# Mutating a nanobody against a Myxococcota phosphoesterase domain protein

The target was a calcineurin-like phosphoesterase domain-containing protein from Myxococcota.

Target sequence, possibly a single domain of the protein: MRLGLIGDVHAEDERLLVTLAAFAVEKVDRILCTGDVVDGAGDIDRACALLASSRVATVRGNHDRWIREDTMRDLPMAHRMPQLSPTSIEFVKGLPPTVSLEMAGGLLLLCHGTGKNDMQGVGPGDGGYAISSNEALLEVLFDARVVVMVAGHTHKPMVRRFERGSGKSPLYVVNPGTLARGDEPGFAILDLATRRVDFHRIDADLRVHPASRAVL

Starting nanobody, numbered sequentially along the chain: DVQLVESGGGSVQAGGSLRLSCAASGKTSYIFAMGWFRQAPGKEREGVAAGLRKLGGTYYADSVKGRFTVSLDNAENTVYLQMNSLKPEDTALYYCAALLYYSRDMLRPEDYDYWGQGTQVTVSS

Predicted starting complex, target first:
Amino acid sequence: MRLGLIGDVHAEDERLLVTLAAFAVEKVDRILCTGDVVDGAGDIDRACALLASSRVATVRGNHDRWIREDTMRDLPMAHRMPQLSPTSIEFVKGLPPTVSLEMAGGLLLLCHGTGKNDMQGVGPGDGGYAISSNEALLEVLFDARVVVMVAGHTHKPMVRRFERGSGKSPLYVVNPGTLARGDEPGFAILDLATRRVDFHRIDADLRVHPASRAVL
Amino acid sequence: DVQLVESGGGSVQAGGSLRLSCAASGKTSYIFAMGWFRQAPGKEREGVAAGLRKLGGTYYADSVKGRFTVSLDNAENTVYLQMNSLKPEDTALYYCAALLYYSRDMLRPEDYDYWGQGTQVTVSS
């Protein structure tokens, strides 16, 4: 099974379309998105339609929660609910905080930040206190059924391994990055059979290039 | 709100060639892919070939691989089907279709949103 992994969307409808085209070329089986669908420069209604109609399993990010709560709307390019079409409103309101998938050896957890916490991310350089104080990460680690967590929020492409010890499987955290044009847009493909993650980048002309590769 | 107009159909002897065209108009910027489908009398509509508007991906039914070529001209919003080495079993009504969203199977008629009227291709032995 090949999984298409989309990070934080931020209304980037053109980069989302190119990402979906790349998944069609690579014959991806299922598509996962870490959320933050709203708040960005692109066409939000098109971005919502692409996610919904392409059957992308999409979770709620902090920006998607904020638009529902009508908070943090002073941010640049922030959307307000009346700016969205009725169909887009329904889509954003219906986003779950997490999605779980069964895979060989356990569960894949899709979330925005870490588990149910959409404000607590895991960054590629985080260590020491940043990790030991991340209560949401500790909760995911305590559930040994979760072997892969696909997460976003930081906008940084990443694969990290966290040991559980004592014969328990490690946790791999995979972040596909973001589609936001200001943050080096890209995406990832996870092949569950080979356990390979292939990262890609999208340039300013909307061309797709290979980037890095990791093994889980 | 996409309109599709096919042209280029006709009659040809087995082994011959035809080139089909389909011009899209209206809200064409939202098109994800364009495809060719066909329906022979008494048979179900089946996918023939499709092309992505981005990244150049193409898809073919096994029965036409190596003989048919799909191409897109994004500037003119036109999809072409070059049909070579035609066989009597290629005789059908050929439809152009537009797909707005991702599909796991690019040759699945049920996923396509807009359809042309069709153009007849007849291949005689």
């Amino acid at each position: 099974m090949r999984l298409g992994l989309i990070g934080d969307v931020h209304a980037e409808d053109e980069r989302l379309l190119v990402t979906l085209a790349a998944f069609a070329v690579e014959k991806v089986d299922r598509i996962l998105c870490t959320g933050d669908v709203v708040d960005g420069a692109g066409d939000i209604d098109r971005a919502c339609a692409l996610l919904a109609s392409s059957r992308v399993a999409t979770v709620r990010g902090n920006h998607d929660r904020w638009i529902r709560e009508d908070t943090m709307r002073d941010l640049p390019m922030a959307h307000r609910m009346p700016q969205l079409s009725p169909t887009s409103i329904e889509f954003v309101k219906g986003l779950p905080p997490t999605v779980s998938l069964e895979m060989a050896g356990g569960l894949l957890l899709l979330c925005h930040g870490t588990g149910k916490n959409d404000m607590q991310g895991v960054g590629p350089g985080d260590g020491g206190y940043a990790i030991s104080s991340n209560e949401a990460l500790l909760e995911v680690l305590f559930d040994a059924r979760v072997v892969v967590m696909v997460a976003g929020h930081t906008h940084k492409p990443m694969v990290r391994r966290f040991e559980r010890g004592s014969g328990k499987s490690p946790l791999y955290v995979v972040n596909p990055g973001t589609l936001a044009r200001g943050d080096e847009p890209g995406f990832a493909i996870l092949d569950l059979a080979t356990r390979r993650v292939d990262f890609h980048r999208i340039d300013a002309d909307l061309r797709v290039h290979p980037a890095s590769r990791a093994v889980l | 709100d996409v309109q599709l107009v096919e042209s280029g159909g006709g009659s040809v002897q087995a082994g011959g060639s035809l080139r089909l065209s389909c011009a899209a108009s209206g809200k064409t910027s939202y098109i994800f892919a364009m495809g060719w489908f066909r329906q022979a009398p008494g048979k179900e509509r089946e996918g023939v070939a499709a092309g992505l508007r981005k990244l150049g991906g193409t898809y073919y039914a096994d029965s036409v691989k190596g003989r048919f070529t799909v191409s897109l001209d994004n500037a003119e919003n036109t999809v072409y089907l070059q049909m070579n080495s035609l066989k009597p079993e290629d005789t059908a009504l050929y439809y152009c279709a537009a797909l707005l969203y991702y599909s796991r199977d690019m040759l699945r008629p049920e996923d396509y949103d807009y359809w042309g009227q069709g153009t007849q291709v007849t291949v005689s032995s």

Every structure and every verdict on binding here came from computation, and none from experiment.

## Design 1: Y101Q and Y102D

Y to Q at position 101, together with Y to D at position 102, was predicted to impair binding severely. In the parent sequence, these CDR3 tyrosines covered neighbouring patches of the target. Y101 lay against target A49, L50 and S53. Y102 nestled among target L20, F23, A24, I31 and S54, hydrogen-bonded to the backbone of V28, and used its own backbone to bond with S54.

The mutant could not be placed reliably on the target. Trading aromatic rings for smaller polar groups plausibly left this largely nonpolar surface uncovered, although the effects of the two mutations could not be separated. Neither was kept.

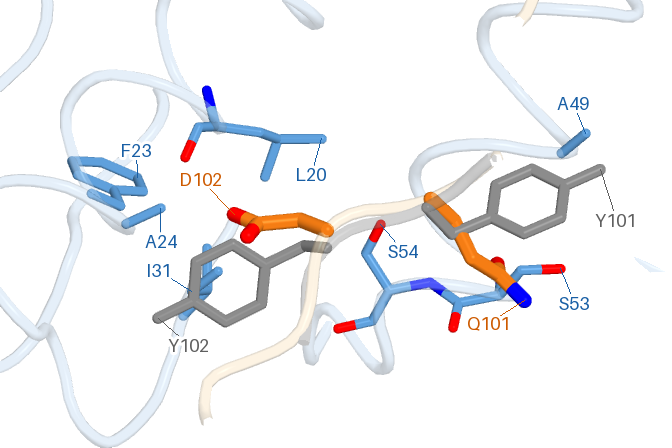
Y101Q and Y102D are laid onto the parent's pose, with old side chains in gray, new ones in orange, and target residues including F23, I31 and A49 in blue. These views use one predicted model apiece and draw its polar contacts as dashes; the text follows the consensus of the predictions, so the two can differ.

## Design 2: R53S

With R to S at position 53, the nanobody was predicted to outbind the parent sequence. Neither the arginine nor the serine at this CDR2 position made a lasting contact with the target, so the contacts did not explain the gain. A small, uncharged side chain may have suited the shape of the loop, whose residues on either side did touch the target. R53S became part of the parent sequence.

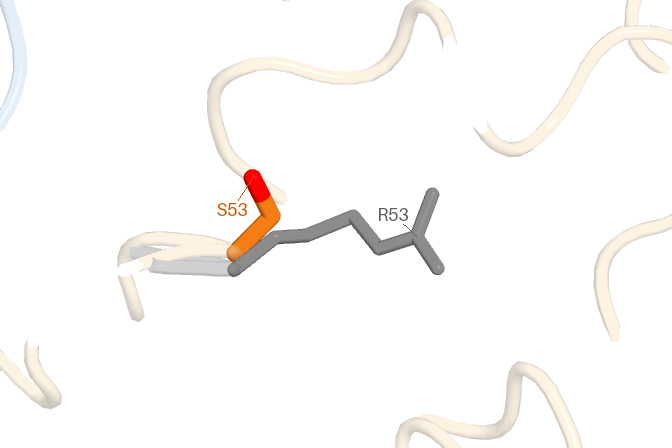
R53S is shown in close-up, with no target residue near enough to be drawn.

## Design 3: I31L and L55I

The pairing of I to L at position 31 with L to I at position 55 sharply weakened predicted affinity. The nanobody's I31, in CDR1, had only grazed target L17 and R46. L55, in CDR2, had rested against A21 and A22 on a target helix and V208 on a strand.

No dependable bound structure emerged. Both mutations preserved size and hydrophobicity while moving a branch point, which suggested that shape mattered at one or both sites. The parent sequence stayed as it was.

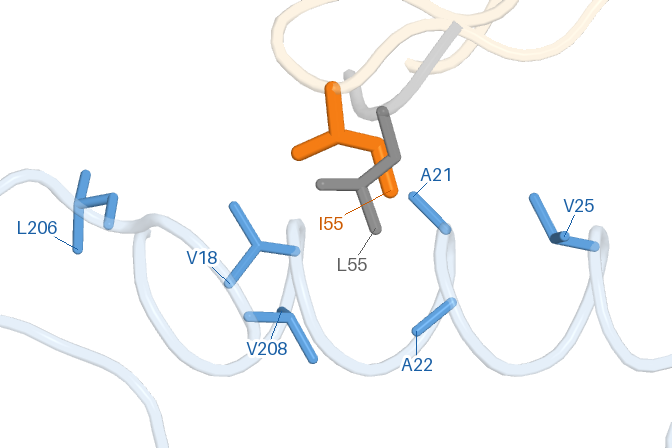
L55I is shown beside target residues including A21, A22 and V208.

## Design 4: L55V

L to V at position 55 was expected to cost the nanobody much of its binding. Where leucine had touched target A21, A22 and V208, valine met V18 and A21. Over in CDR3, R104 also stopped packing against target D29.

Valine is a carbon shorter than leucine and branches right beside the backbone. The likely lesson was that hydrophobicity alone was insufficient: this position seemed to need leucine's shape and reach to span the helix and the strand. L55 was retained.

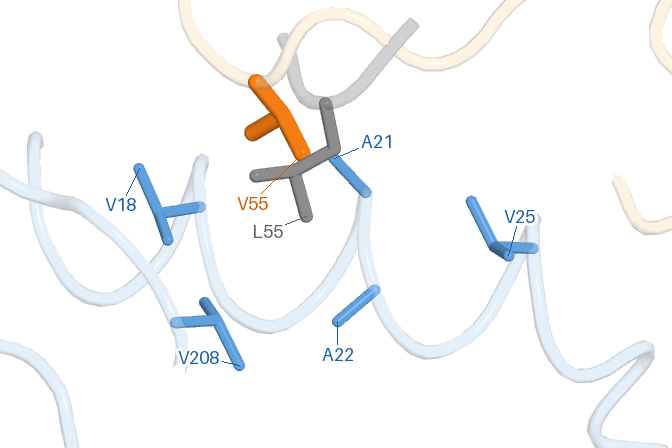
L55V is shown with target V18, A21, A22, V25 and V208.

## Design 5: L55G and Y102I

Carrying L to G at position 55 and Y to I at position 102, the nanobody was expected to fall far short of the parent sequence. No trustworthy binding mode was found.

Glycine removed the side chain that had reached target A21, A22 and V208. Isoleucine remained nonpolar, but lacked both the broad ring that had fitted among target L20, F23, A24 and I31 and the hydroxyl needed to bond with the V28 backbone. Either loss could have been responsible, and both mutations were discarded.

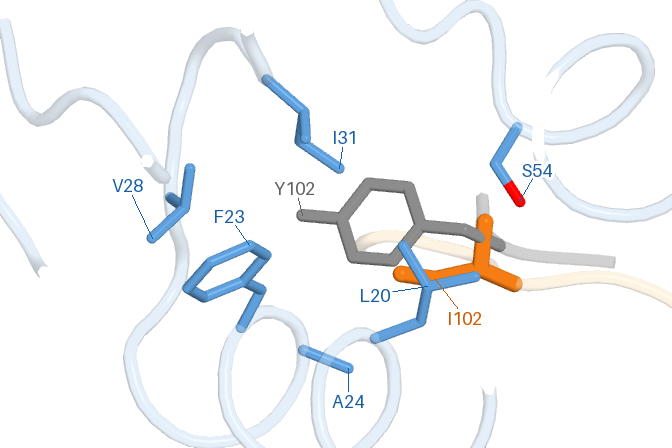
Y102I is shown among target residues including L20, F23, V28 and I31.

## Design 6: Y30I and G57L

Modelled affinity dropped steeply with Y to I at position 30 and G to L at position 57. Y30, in CDR1, had hydrogen-bonded to target D43, leaned on R46 and formed a backbone hydrogen bond with that arginine. G57, in CDR2, had just brushed target V25.

The mutant's position on the target was too uncertain to interpret. Isoleucine offered no side-chain donor for D43, and leucine added bulk where there had been none, so each was a plausible culprit. Neither entered the parent sequence.

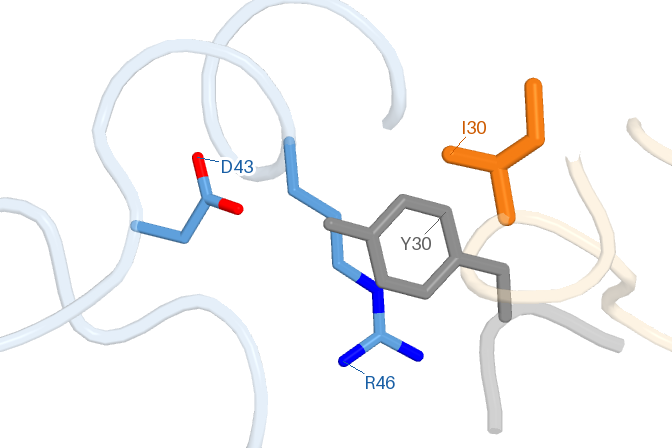
Y30I is shown next to target D43 and R46.

## Design 7: L55A and L100V

L to A at position 55, combined with L to V at position 100, did great harm to computed binding. Alanine only skimmed target V18 and A21, giving up leucine's hold on A22 and V208. In CDR3, L100 had lightly touched target R46 and L50, whereas V100 made a backbone hydrogen bond to target S53.

Elsewhere, nanobody R104 gained packing against target K27, while Y59 lost its hydrogen bond to the backbone of target A24. The new contacts apparently failed to make up for the loosened CDR2. That reading agreed with L55V, though a contribution from L100V could not be excluded. Both leucines stayed.

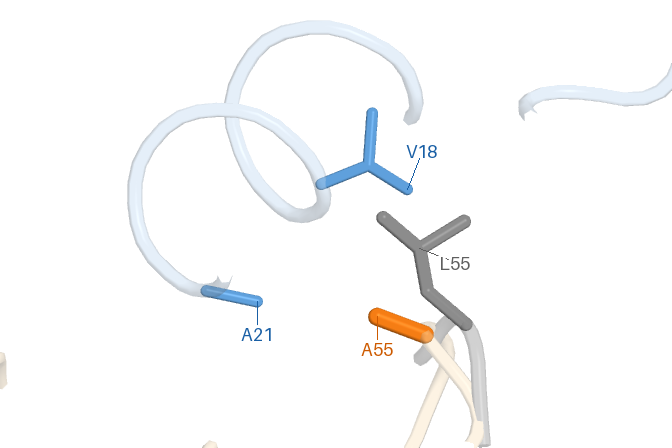
L55A is shown near target V18 and A21, with the old binder laid onto the new pose.

## Design 8: G57M

With G to M at position 57, the nanobody was predicted to underperform the parent sequence. Methionine packed against target V25, which glycine had scarcely reached. Nanobody K54 also gained a salt bridge to target E14, and R104 settled against target K27 and hydrogen-bonded to its backbone.

However, L55 lost target V208, and Y59 lost its bond to the A24 backbone. The added bulk seemed to have shifted CDR2, exchanging well-fitted contacts for less useful ones. A design could thus add interactions and still fare worse. Glycine was kept.

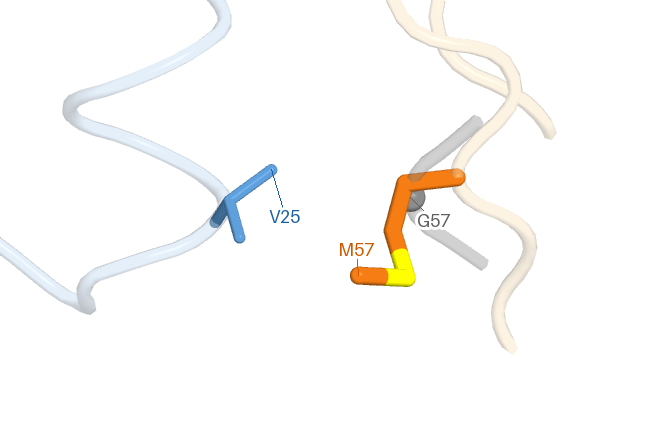
G57M is shown beside target V25.

## Design 9: K54Y

Changing K to Y at position 54 greatly weakened predicted affinity. This CDR2 lysine had lain against L17 and V18 on the target helix, and tyrosine touched the same residues, so the contacts left the decline unexplained. Lysine's slim, flexible chain or its charge may have suited the site better than a rigid ring. The parent sequence retained K54.

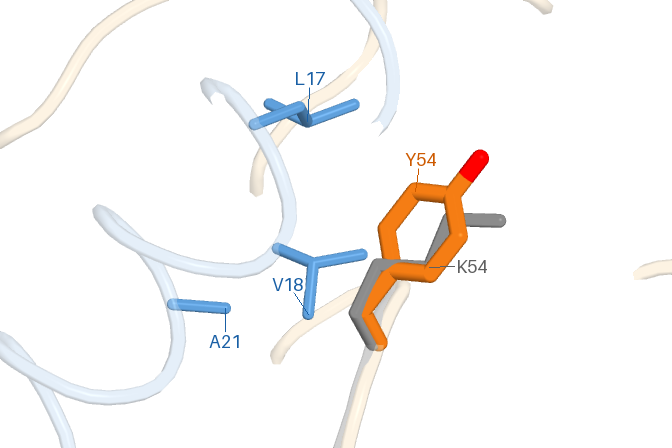
K54Y is shown with target L17, V18 and A21.

## Design 10: Y102A

Y to A at position 102 was predicted to undermine binding badly. No convincing complex was obtained, and here the tyrosine had been changed by itself.

Alanine's methyl group could neither fill the space among target L20, F23, A24, I31 and S54 nor hydrogen-bond to the V28 backbone. The backbone atoms that had bonded with S54 were still available, so the result pointed to the side chain as an anchor, without distinguishing the ring's role from the hydroxyl's. Y102 remained.

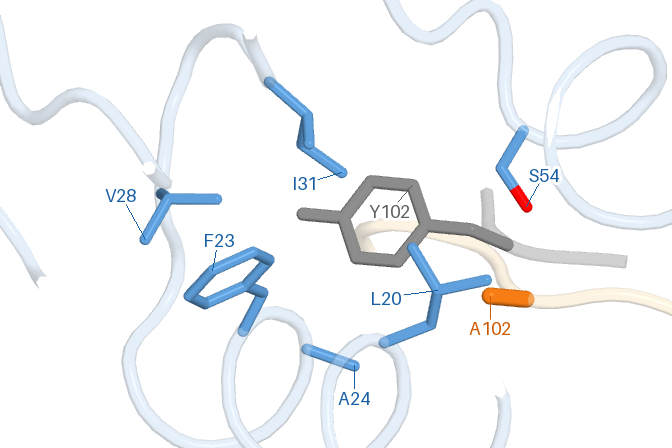
Y102A is shown amid target L20, F23, A24, V28, I31 and S54.

## Design 11: G57I

A nanobody bearing G to I at position 57 was expected to trail the parent sequence by a wide margin. Glycine had sat at the edge of contact with target V25, and with isoleucine the binder found no well-defined placement.

This was a larger setback than methionine had caused. A stiff, beta-branched side chain may have been harder to accommodate than a flexible one, or the loop may have needed backbone angles that glycine adopts most easily. The mutation was dropped.

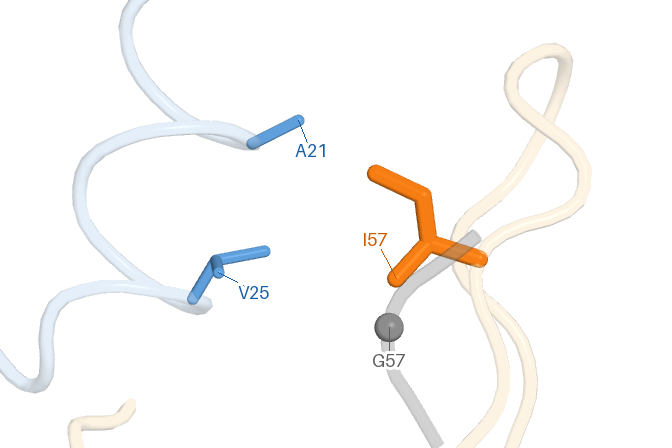
G57I is shown near target A21 and V25.

## Design 12: L55I and Y102T

Computed affinity fell heavily with L to I at position 55 and Y to T at position 102. The bound arrangement could not be established with confidence.

Isoleucine changed the shape presented to target A21, A22 and V208. Threonine kept a hydroxyl, but on a side chain probably too short to reach the target V28 backbone or cover L20, F23 and I31. Both positions had already proved sensitive when mutated alone, so neither could take sole blame. The parent sequence was unchanged.

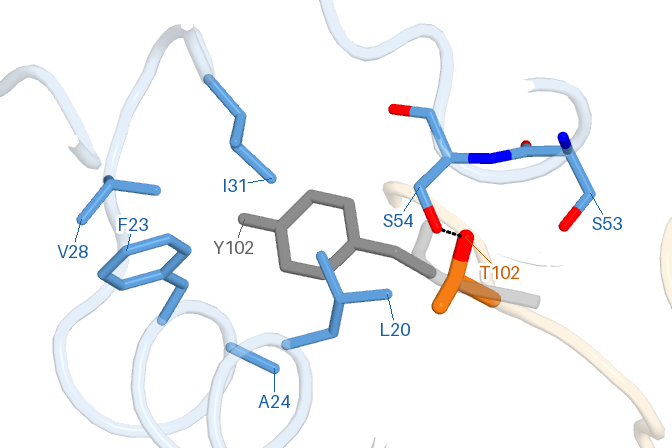
Y102T is shown with target residues including L20, F23, V28 and S54.

## Design 13: Y30R and F32L

Y to R at position 30, alongside F to L at position 32, was predicted to improve binding greatly. In CDR1, arginine replaced tyrosine's hydrogen bond to target D43 with a salt bridge. It preserved the packing and the backbone hydrogen bond with target R46, although this put like charges close together. L32 covered target L17, L20 and A21, just as phenylalanine had.

In CDR2, L52 ceased packing on target A21 and K54 on target L17. The salt bridge offered an appealing explanation for the gain, but the smaller leucine might also have seated better against the helix, and neither mutation was tested alone. Both joined R53S in the parent sequence.

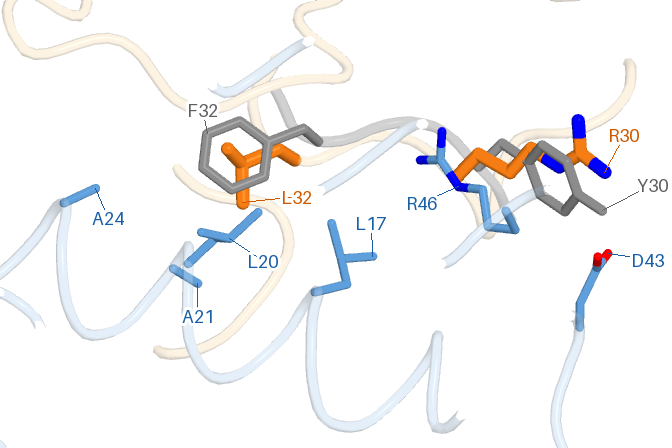
Y30R and F32L are shown with target D43, R46, L17, L20, A21 and A24.

## Design 14: L52R

With L to R at position 52, the nanobody was predicted to bind far less well than its new parent sequence. This CDR2 leucine had rested on target A24, and the mutant yielded no credible complex. The small, nonpolar alanine offered nothing to offset a charge, so a long arginine was plausibly hard to bury there. L52 was kept.

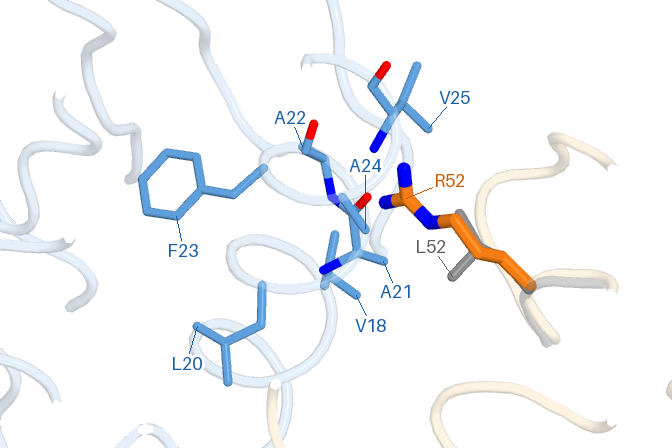
L52R is laid onto the parent's pose beside target residues including A21, A24 and V25.

## Design 15: Y101L

Replacing Y with L at position 101 markedly eroded modelled affinity. The tyrosine had spread across target A49, L50, S53 and S54, while the leucine version had no reliable docked position.

Because leucine is hydrophobic too, this helical surface seemed to call for something more, perhaps a broad, flat ring with a polar tip suited to the serines. That also fitted the outcome of the design containing Q101. Tyrosine stayed in place.

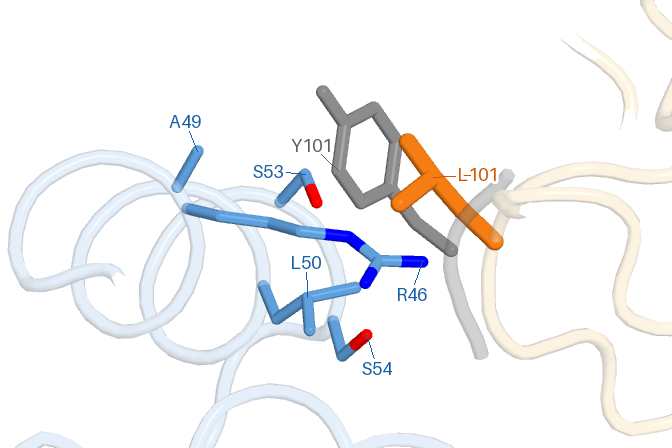
Y101L is shown against target R46, A49, L50, S53 and S54.

## Design 16: L100N and R104E

L to N at position 100, with R to E at position 104, was expected to impair binding drastically. L100 had made only glancing contact with target L17, R46 and L50, whereas R104 had packed against D29 in a target loop and formed a salt bridge with it.

The mutant's binding mode was unresolved. Glutamate would have turned attraction to D29 into repulsion, but the polar asparagine could also have unsettled CDR3. Neither mutation was adopted.

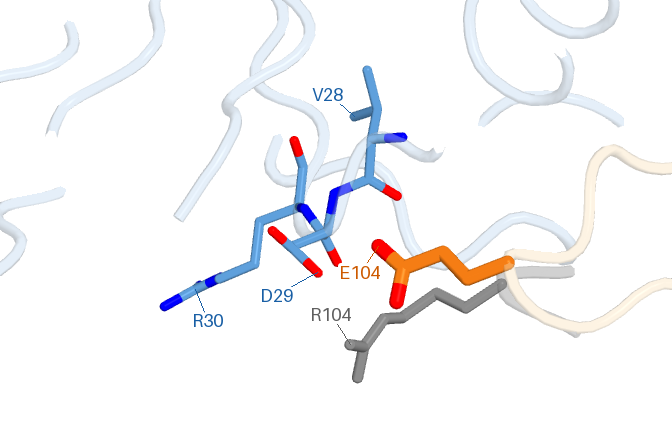
R104E is laid onto the parent's pose near target V28, D29 and R30.

## The resulting nanobody and its interface

The best sequence overall was design 13, carrying Y30R, F32L and R53S. It was predicted to bind far better than the starting nanobody, and its interface was modelled with confidence.

Final sequence: DVQLVESGGGSVQAGGSLRLSCAASGKTSRILAMGWFRQAPGKEREGVAAGLSKLGGTYYADSVKGRFTVSLDNAENTVYLQMNSLKPEDTALYYCAALLYYSRDMLRPEDYDYWGQGTQVTVSS

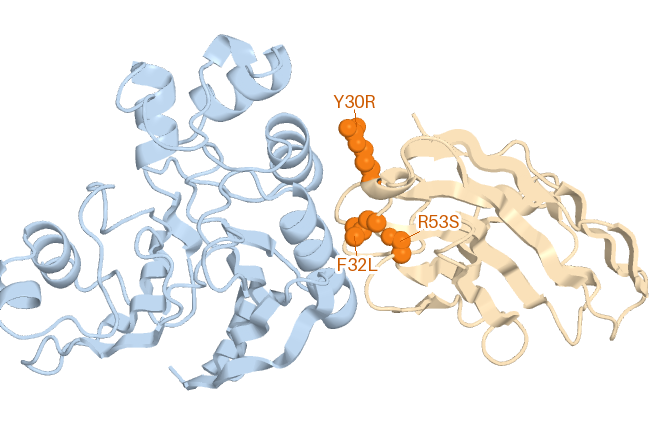
The whole final complex is shown with the target in pale blue, the binder in pale orange, and side chains that differ from the start as orange spheres.

The predictions favored a nanobody that covered the target's nonpolar helical surfaces with closely fitted side chains. In CDR3, that meant tyrosine at 101 over target A49 to S54, and tyrosine at 102 among target L20, F23, A24 and I31, hydrogen-bonding to the F23 and V28 backbones. In CDR2, it meant leucine at 52 on target A24, lysine at 54 by A21, leucine at 55 reaching V208, and Y59 bonding to the A24 backbone. Serine was preferred to arginine at 53, and glycine to the larger residues tried at 57.

The favored design also paired nanobody R30 with target D43 and R104 with D29, and set L32 against target L17, L20 and A21, though the evidence at these positions came only from paired mutations. The predictions argued against shrinking either CDR3 tyrosine, shortening L55, adding bulk at 57, or placing arginine at 52 or tyrosine at 54. Reshaping L55 to isoleucine and reversing the charge at 104 also looked risky, although neither was tested alone.